Researcher: The target is large ribosomal subunit protein uL29 from Chlamydia trachomatis serovar L2: MGAKKNLLAELREKSSEELDEFIRDNKKALFALRAEAALQNKVVKTHQFSLYKKSIARALIIKQEKKDRVHG

The starting design is a 73-residue minibinder: GFSEETIDEIIYLMKAMGLDNGFSPRTATMMGSFFARQLRRKSAKEIDKIMDIMEAVFDGELEFDDDFIKKFN

This is the structural model for those sequences.
Amino acid sequence: MGAKKNLLAELREKSSEELDEFIRDNKKALFALRAEAALQNKVVKTHQFSLYKKSIARALIIKQEKKDRVHG
Amino acid sequence: GFSEETIDEIIYLMKAMGLDNGFSPRTATMMGSFFARQLRRKSAKEIDKIMDIMEAVFDGELEFDDDFIKKFN
Repeated sequence: MGAKKNLLAELREKSSEELDEFIRDNKKALFALRAEAALQNKVVKTHQFSLYKKSIARALIIKQEKKDRVHG
Repeated sequence: GFSEETIDEIIYLMKAMGLDNGFSPRTATMMGSFFARQLRRKSAKEIDKIMDIMEAVFDGELEFDDDFIKKFN
């Protein structure tokens, strides 16, 4: 049915601070992957880059959703 | 509403994903600008649905053109 549904549920369970950490970890993974590709002088597989970037974008969206639900 | 900082970061990410999937720099920039417009106007739930649609664009299942963009105005 929806693998995205399960991912969203997991992200929604995280606190705002945990979402920040998740974003930070994914950004570090992107940097590491880019550096590895450059050092190996290879044509970079773009699918893996997109997966990390998608995860970051979704985490930012969920973080905003939580902010909208907070009362005072 | 999304902060200006968050919007800028998502614009960067959307453009980068467009480039990752073989779109021209011009088209990738339009993808970023398109998504920024949605972030300013729509709920987080609706934005998540648009993200799913953009995945179909990246997979080559949908075309990203002026008709596509007008659909979300």

Where do they meet?

Modeller: Binder helices 1 and 3 lie against a helical surface of the target, where nonpolar I56, A57, L60 and I61 adjoin positively charged K4, K53, K54 and R58. All structures and binding effects here are predictions, and experiments might show something different.

Researcher: What do L to Q at position 13 and D to S at position 20 do in the first trial?

Modeller: The pair ranks far lower than the start. In helix 1, L13 rests against target K53, I56 and A57, while D20 forms a salt bridge with K53. The variant cannot be placed reliably. A polar group on the nonpolar patch, the lost charge, or both could be responsible.

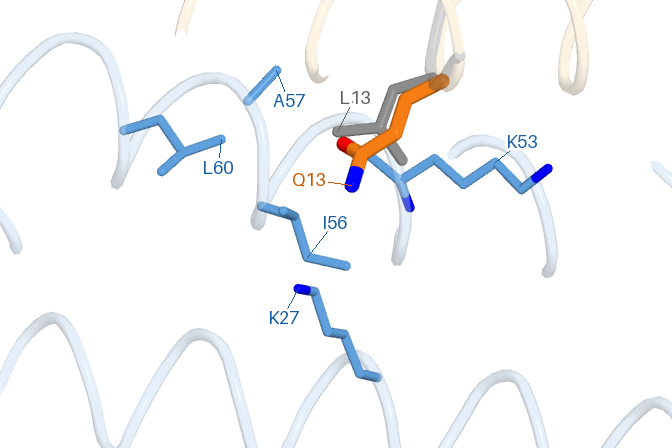
L to Q at position 13 near target K53, I56 and A57, with the old side chain gray, the new one orange and target residues blue. These views use one predicted model apiece and draw its polar contacts as dashes; only those that persist from model to model count as bonds in the text.

Researcher: And D to I at position 20 alone?

Modeller: Predicted affinity falls sharply. Besides pairing with target K53, D20 makes a backbone hydrogen bond to target T46. Isoleucine gives no dependable arrangement, plausibly because it cannot answer the lysine's charge.

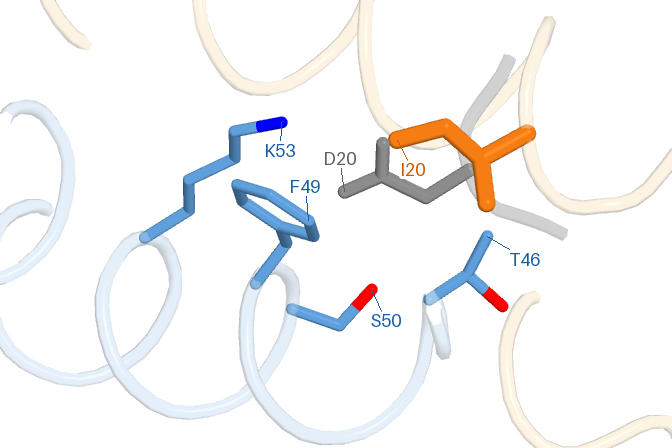
D to I at position 20, overlaid on the earlier pose, near target T46, S50 and K53.

Researcher: In helix 3, what about D to A at position 48 with E to K at position 55?

Modeller: Together they are expected to hurt badly. D48 forms a salt bridge with target R58, and E55 with target K4, K54 and R58. The new contacts are uncertain. Lysine would probably be repelled by that cluster, though this trial cannot separate the substitutions.

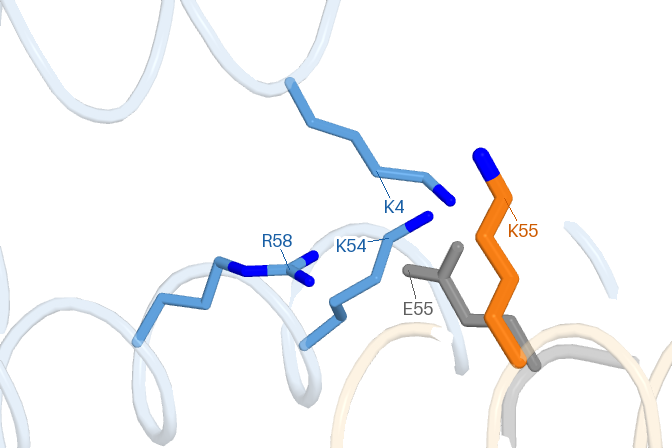
E to K at position 55, overlaid on the earlier pose, near target K4, K54 and R58.

Researcher: How about E to G at position 9 with L to F at position 13?

Modeller: The modelled interaction gets much weaker, leaving the binder's placement unclear. E9 pairs with target K27 and touches target L60. Glycine gives up that side chain and may loosen helix 1, while phenylalanine may fit poorly in leucine's place.

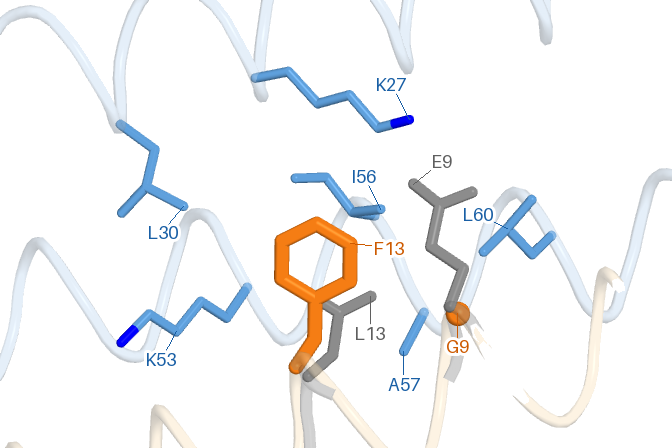
E to G at position 9 and L to F at position 13, near target K27, I56 and L60.

Researcher: D to L at position 20 with E to Y at position 55?

Modeller: That ranks far lower, without a trustworthy complex. Each helix loses a carboxylate that meets positive target residues, which likely explains the drop.

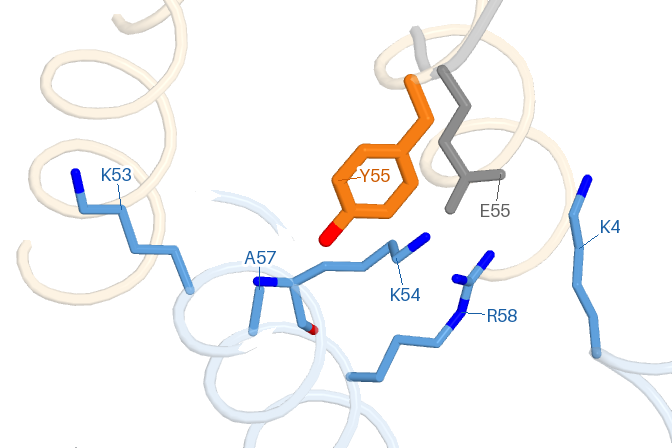
E to Y at position 55, overlaid on the earlier pose, near target K4, K54 and R58.

Researcher: What does E to W at position 55 do by itself?

Modeller: Predicted affinity falls, so the start remains the incumbent. The ring's contacts are unresolved, but its bulk apparently cannot replace glutamate's salt bridges to target K4, K54 and R58.

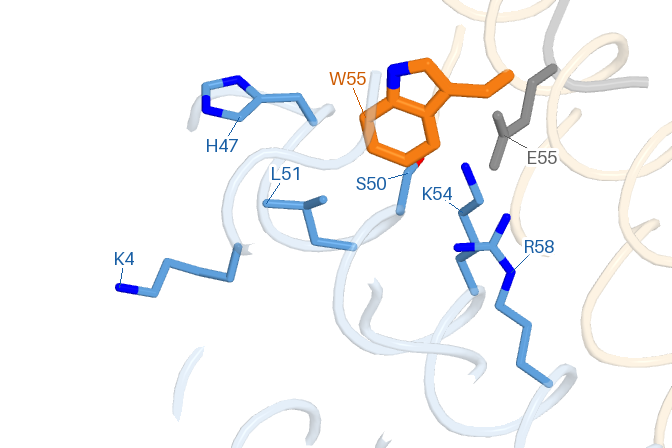
E to W at position 55, near target K4, K54 and R58.

Researcher: And A to S at position 16?

Modeller: The modelled interaction gets stronger, and this becomes the incumbent. A16, in helix 1, sits against target K53. Serine keeps that contact and adds a hydrogen bond to the lysine, suggesting that a small hydroxyl suits this spot.

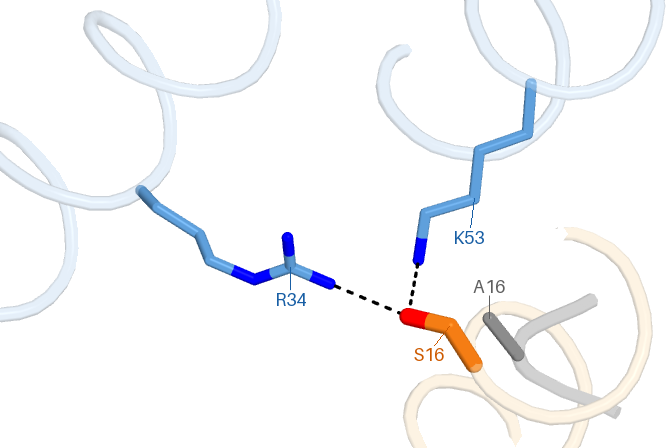
A to S at position 16, near target R34 and K53.

Researcher: With S16 in place, what about I to W at position 10?

Modeller: It ranks far lower. I10, in helix 1, leans on target L60. Tryptophan may be too large there, although no reliable arrangement emerges to show it.

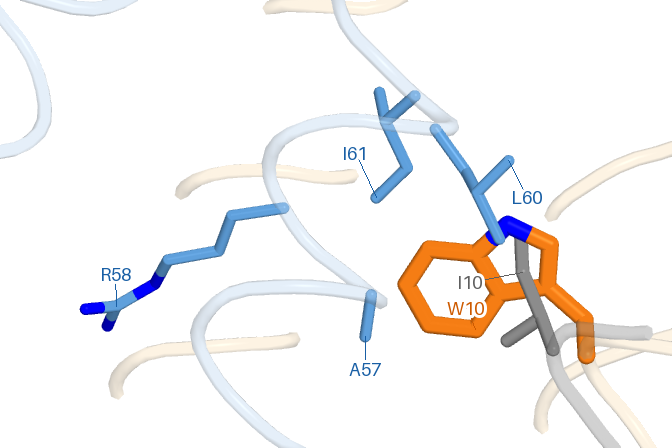
I to W at position 10, near target A57, L60 and I61.

Researcher: D to S at position 48?

Modeller: This is expected to help and is carried forward. In the incumbent, D48's salt bridge is with target R12. Serine instead makes a hydrogen bond to target E65 and a backbone hydrogen bond to target R58, while binder A44 gains contact with target Q64. A neutral polar group may suit these mixed charges better.

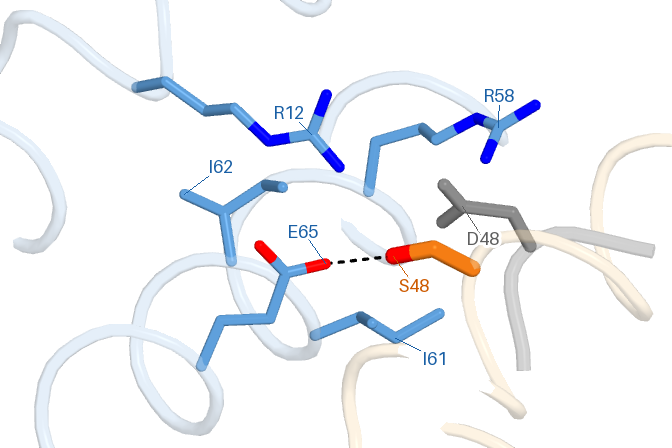
D to S at position 48, near target R12, R58 and E65.

Researcher: What happens with M to E at position 51?

Modeller: Predicted affinity falls steeply. M51, in helix 3, lies against target K54, R58 and I61. Glutamate still touches I61 and pairs with target R12, but comes close to the target's negative E65. The binder shifts: its D59 gains salt bridges to target K4 and K54, while A44 leaves target Q64 and E65, and S48 loses its backbone bond to R58. The new charge pairs apparently cannot offset the repulsion and lost packing.

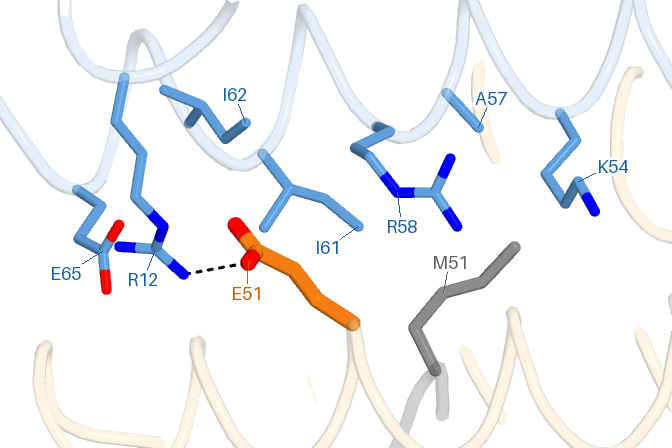
M to E at position 51, near target R12, I61 and E65.

Researcher: And A to G at position 44?

Modeller: It ranks about the same, so the incumbent stays. This helix 3 position trades packing against target Q64 and E65 for a backbone hydrogen bond to target D68, seemingly an even exchange.

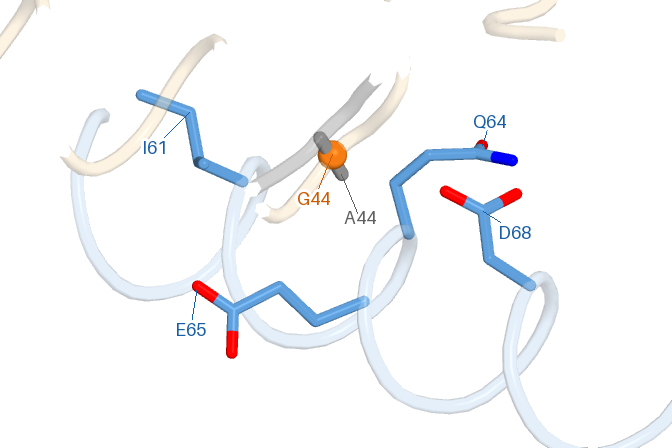
A to G at position 44, near target Q64, E65 and D68.

Researcher: I to V at position 10?

Modeller: The modelled interaction gets much weaker, with no clear placement. The shorter valine may reach target L60 less well, but the contacts do not explain so large an effect.

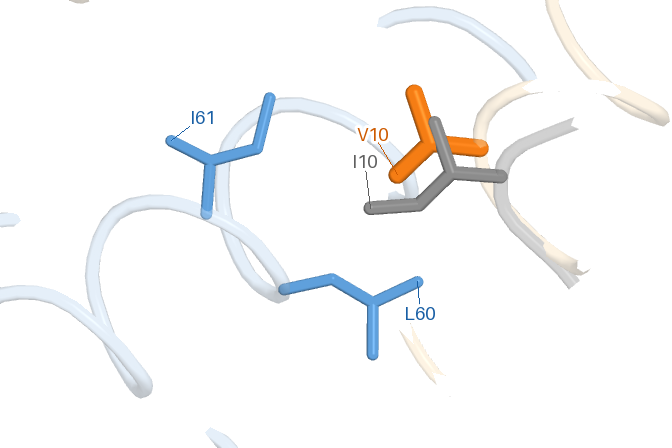
I to V at position 10, near target L60 and I61.

Researcher: What about I to L at position 10 with I to E at position 53?

Modeller: Predicted affinity rises, and both join the incumbent. Where I10 touches only target L60, leucine also reaches target A57 and I61. Binder S48 gains a hydrogen bond to target R12. Binder position 53, in helix 3, has no consistent target contact before or after. Leucine's broader fit is a plausible cause, but neither substitution is tested alone.

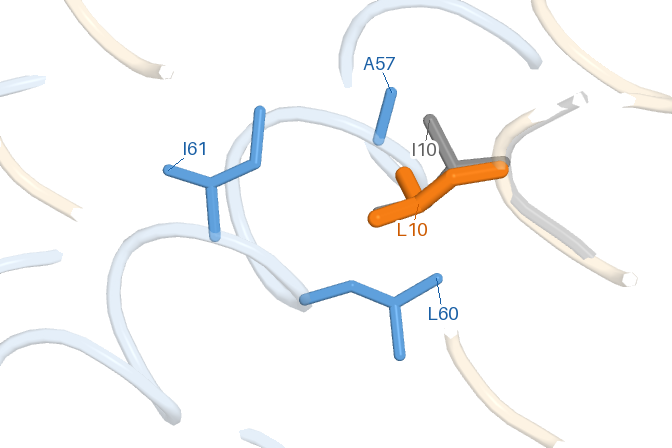
I to L at position 10, near target A57, L60 and I61.

Researcher: How does A to G at position 44 fare on this background?

Modeller: Predicted affinity is essentially unchanged, and alanine stays. Glycine again swaps contact with target Q64 and E65 for a backbone bond to target D68. Here binder E55 also loses its salt bridge to target K54.

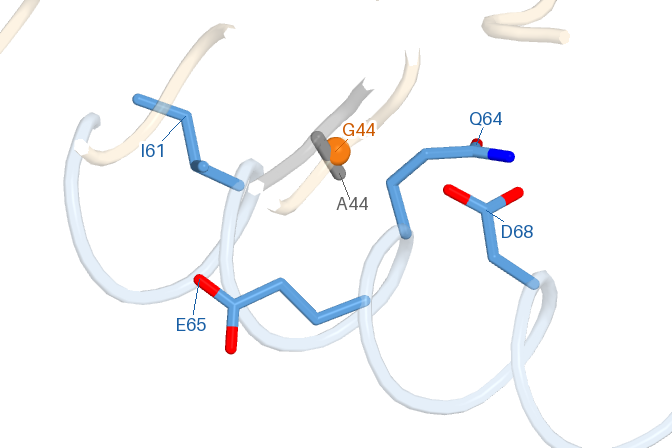
A to G at position 44, near target I61, Q64, E65 and D68.

Researcher: T to D at position 6?

Modeller: The ranking holds about level, and threonine stays. T6, in helix 1, rests on target L60, which aspartate only grazes, so that contact probably contributes little.

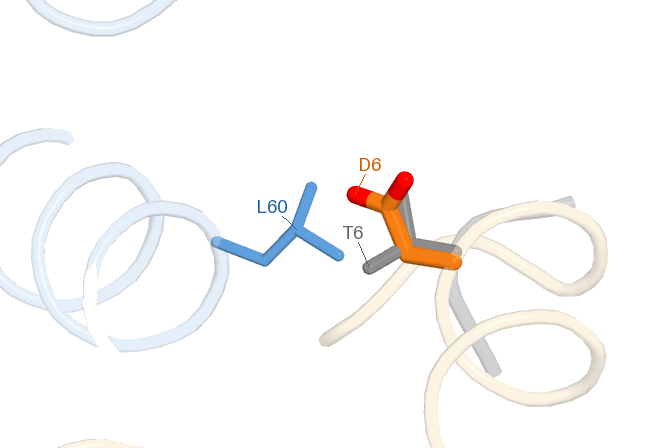
T to D at position 6, near target L60.

Researcher: And T to F at position 6?

Modeller: It is expected to hurt considerably. The ring reaches beyond target L60 to I61 and Q64, but binder G1 loses its backbone bond to Q64, binder F2 leaves I61, and S48 loses its bond to target R12. Phenylalanine seems to displace the binder's own N-terminal loop.

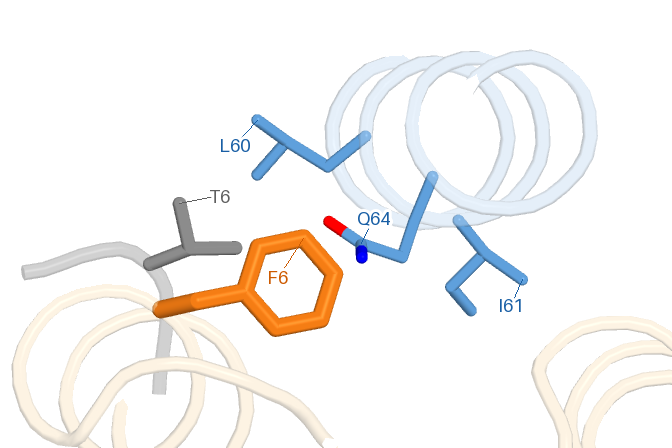
T to F at position 6, near target L60, I61 and Q64.

Researcher: What about L to F at position 13 alone?

Modeller: It ranks lower. Phenylalanine keeps leucine's contacts with target K53 and I56 but loses A57. Binder D20 also stops resting against target S50, and E55 loses its bridge to target K4, suggesting that the ring disturbs the wider fit.

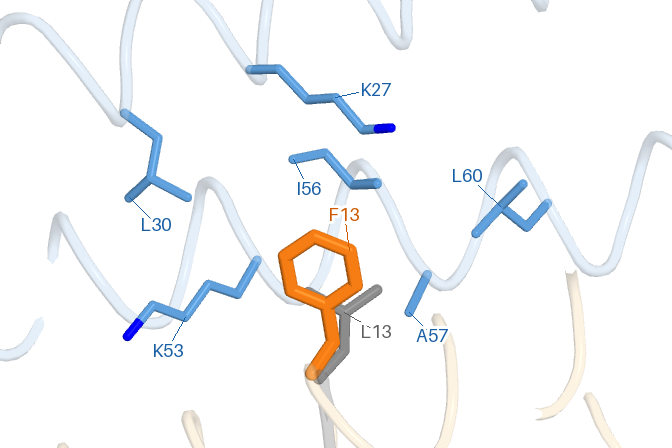
L to F at position 13, near target K53, I56 and A57.

Researcher: Which design is best overall?

Modeller: The one carrying L10, S16, S48 and E53, which ranks far higher than the start and has a confidently predicted interface: GFSEETIDELIYLMKSMGLDNGFSPRTATMMGSFFARQLRRKSAKEISKIMDEMEAVFDGELEFDDDFIKKFN

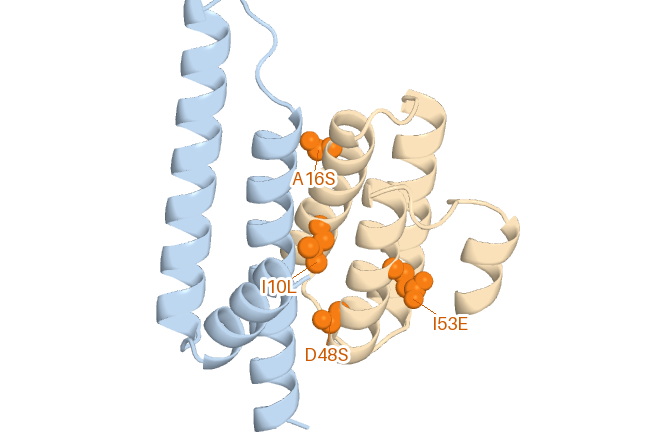
The final complex, with the target pale blue, the binder pale orange and side chains that differ from the start as orange spheres.

Researcher: What does this target want from a binder?

Modeller: The predictions favor leucines at binder positions 10 and 13 against target I56, A57, L60 and I61, with methionine at 51 against target R58 and I61. They favor acidic side chains at 20, facing target K53, and at 55, facing target K4, K54 and R58. Small hydrogen-bonding serines suit 16 and 48, while 44 tolerates glycine and 6 tolerates aspartate. They argue against aromatic bulk at 6, 10 or 13, valine at 10, glutamate at 51, and removing the negative charge at 20 or 55.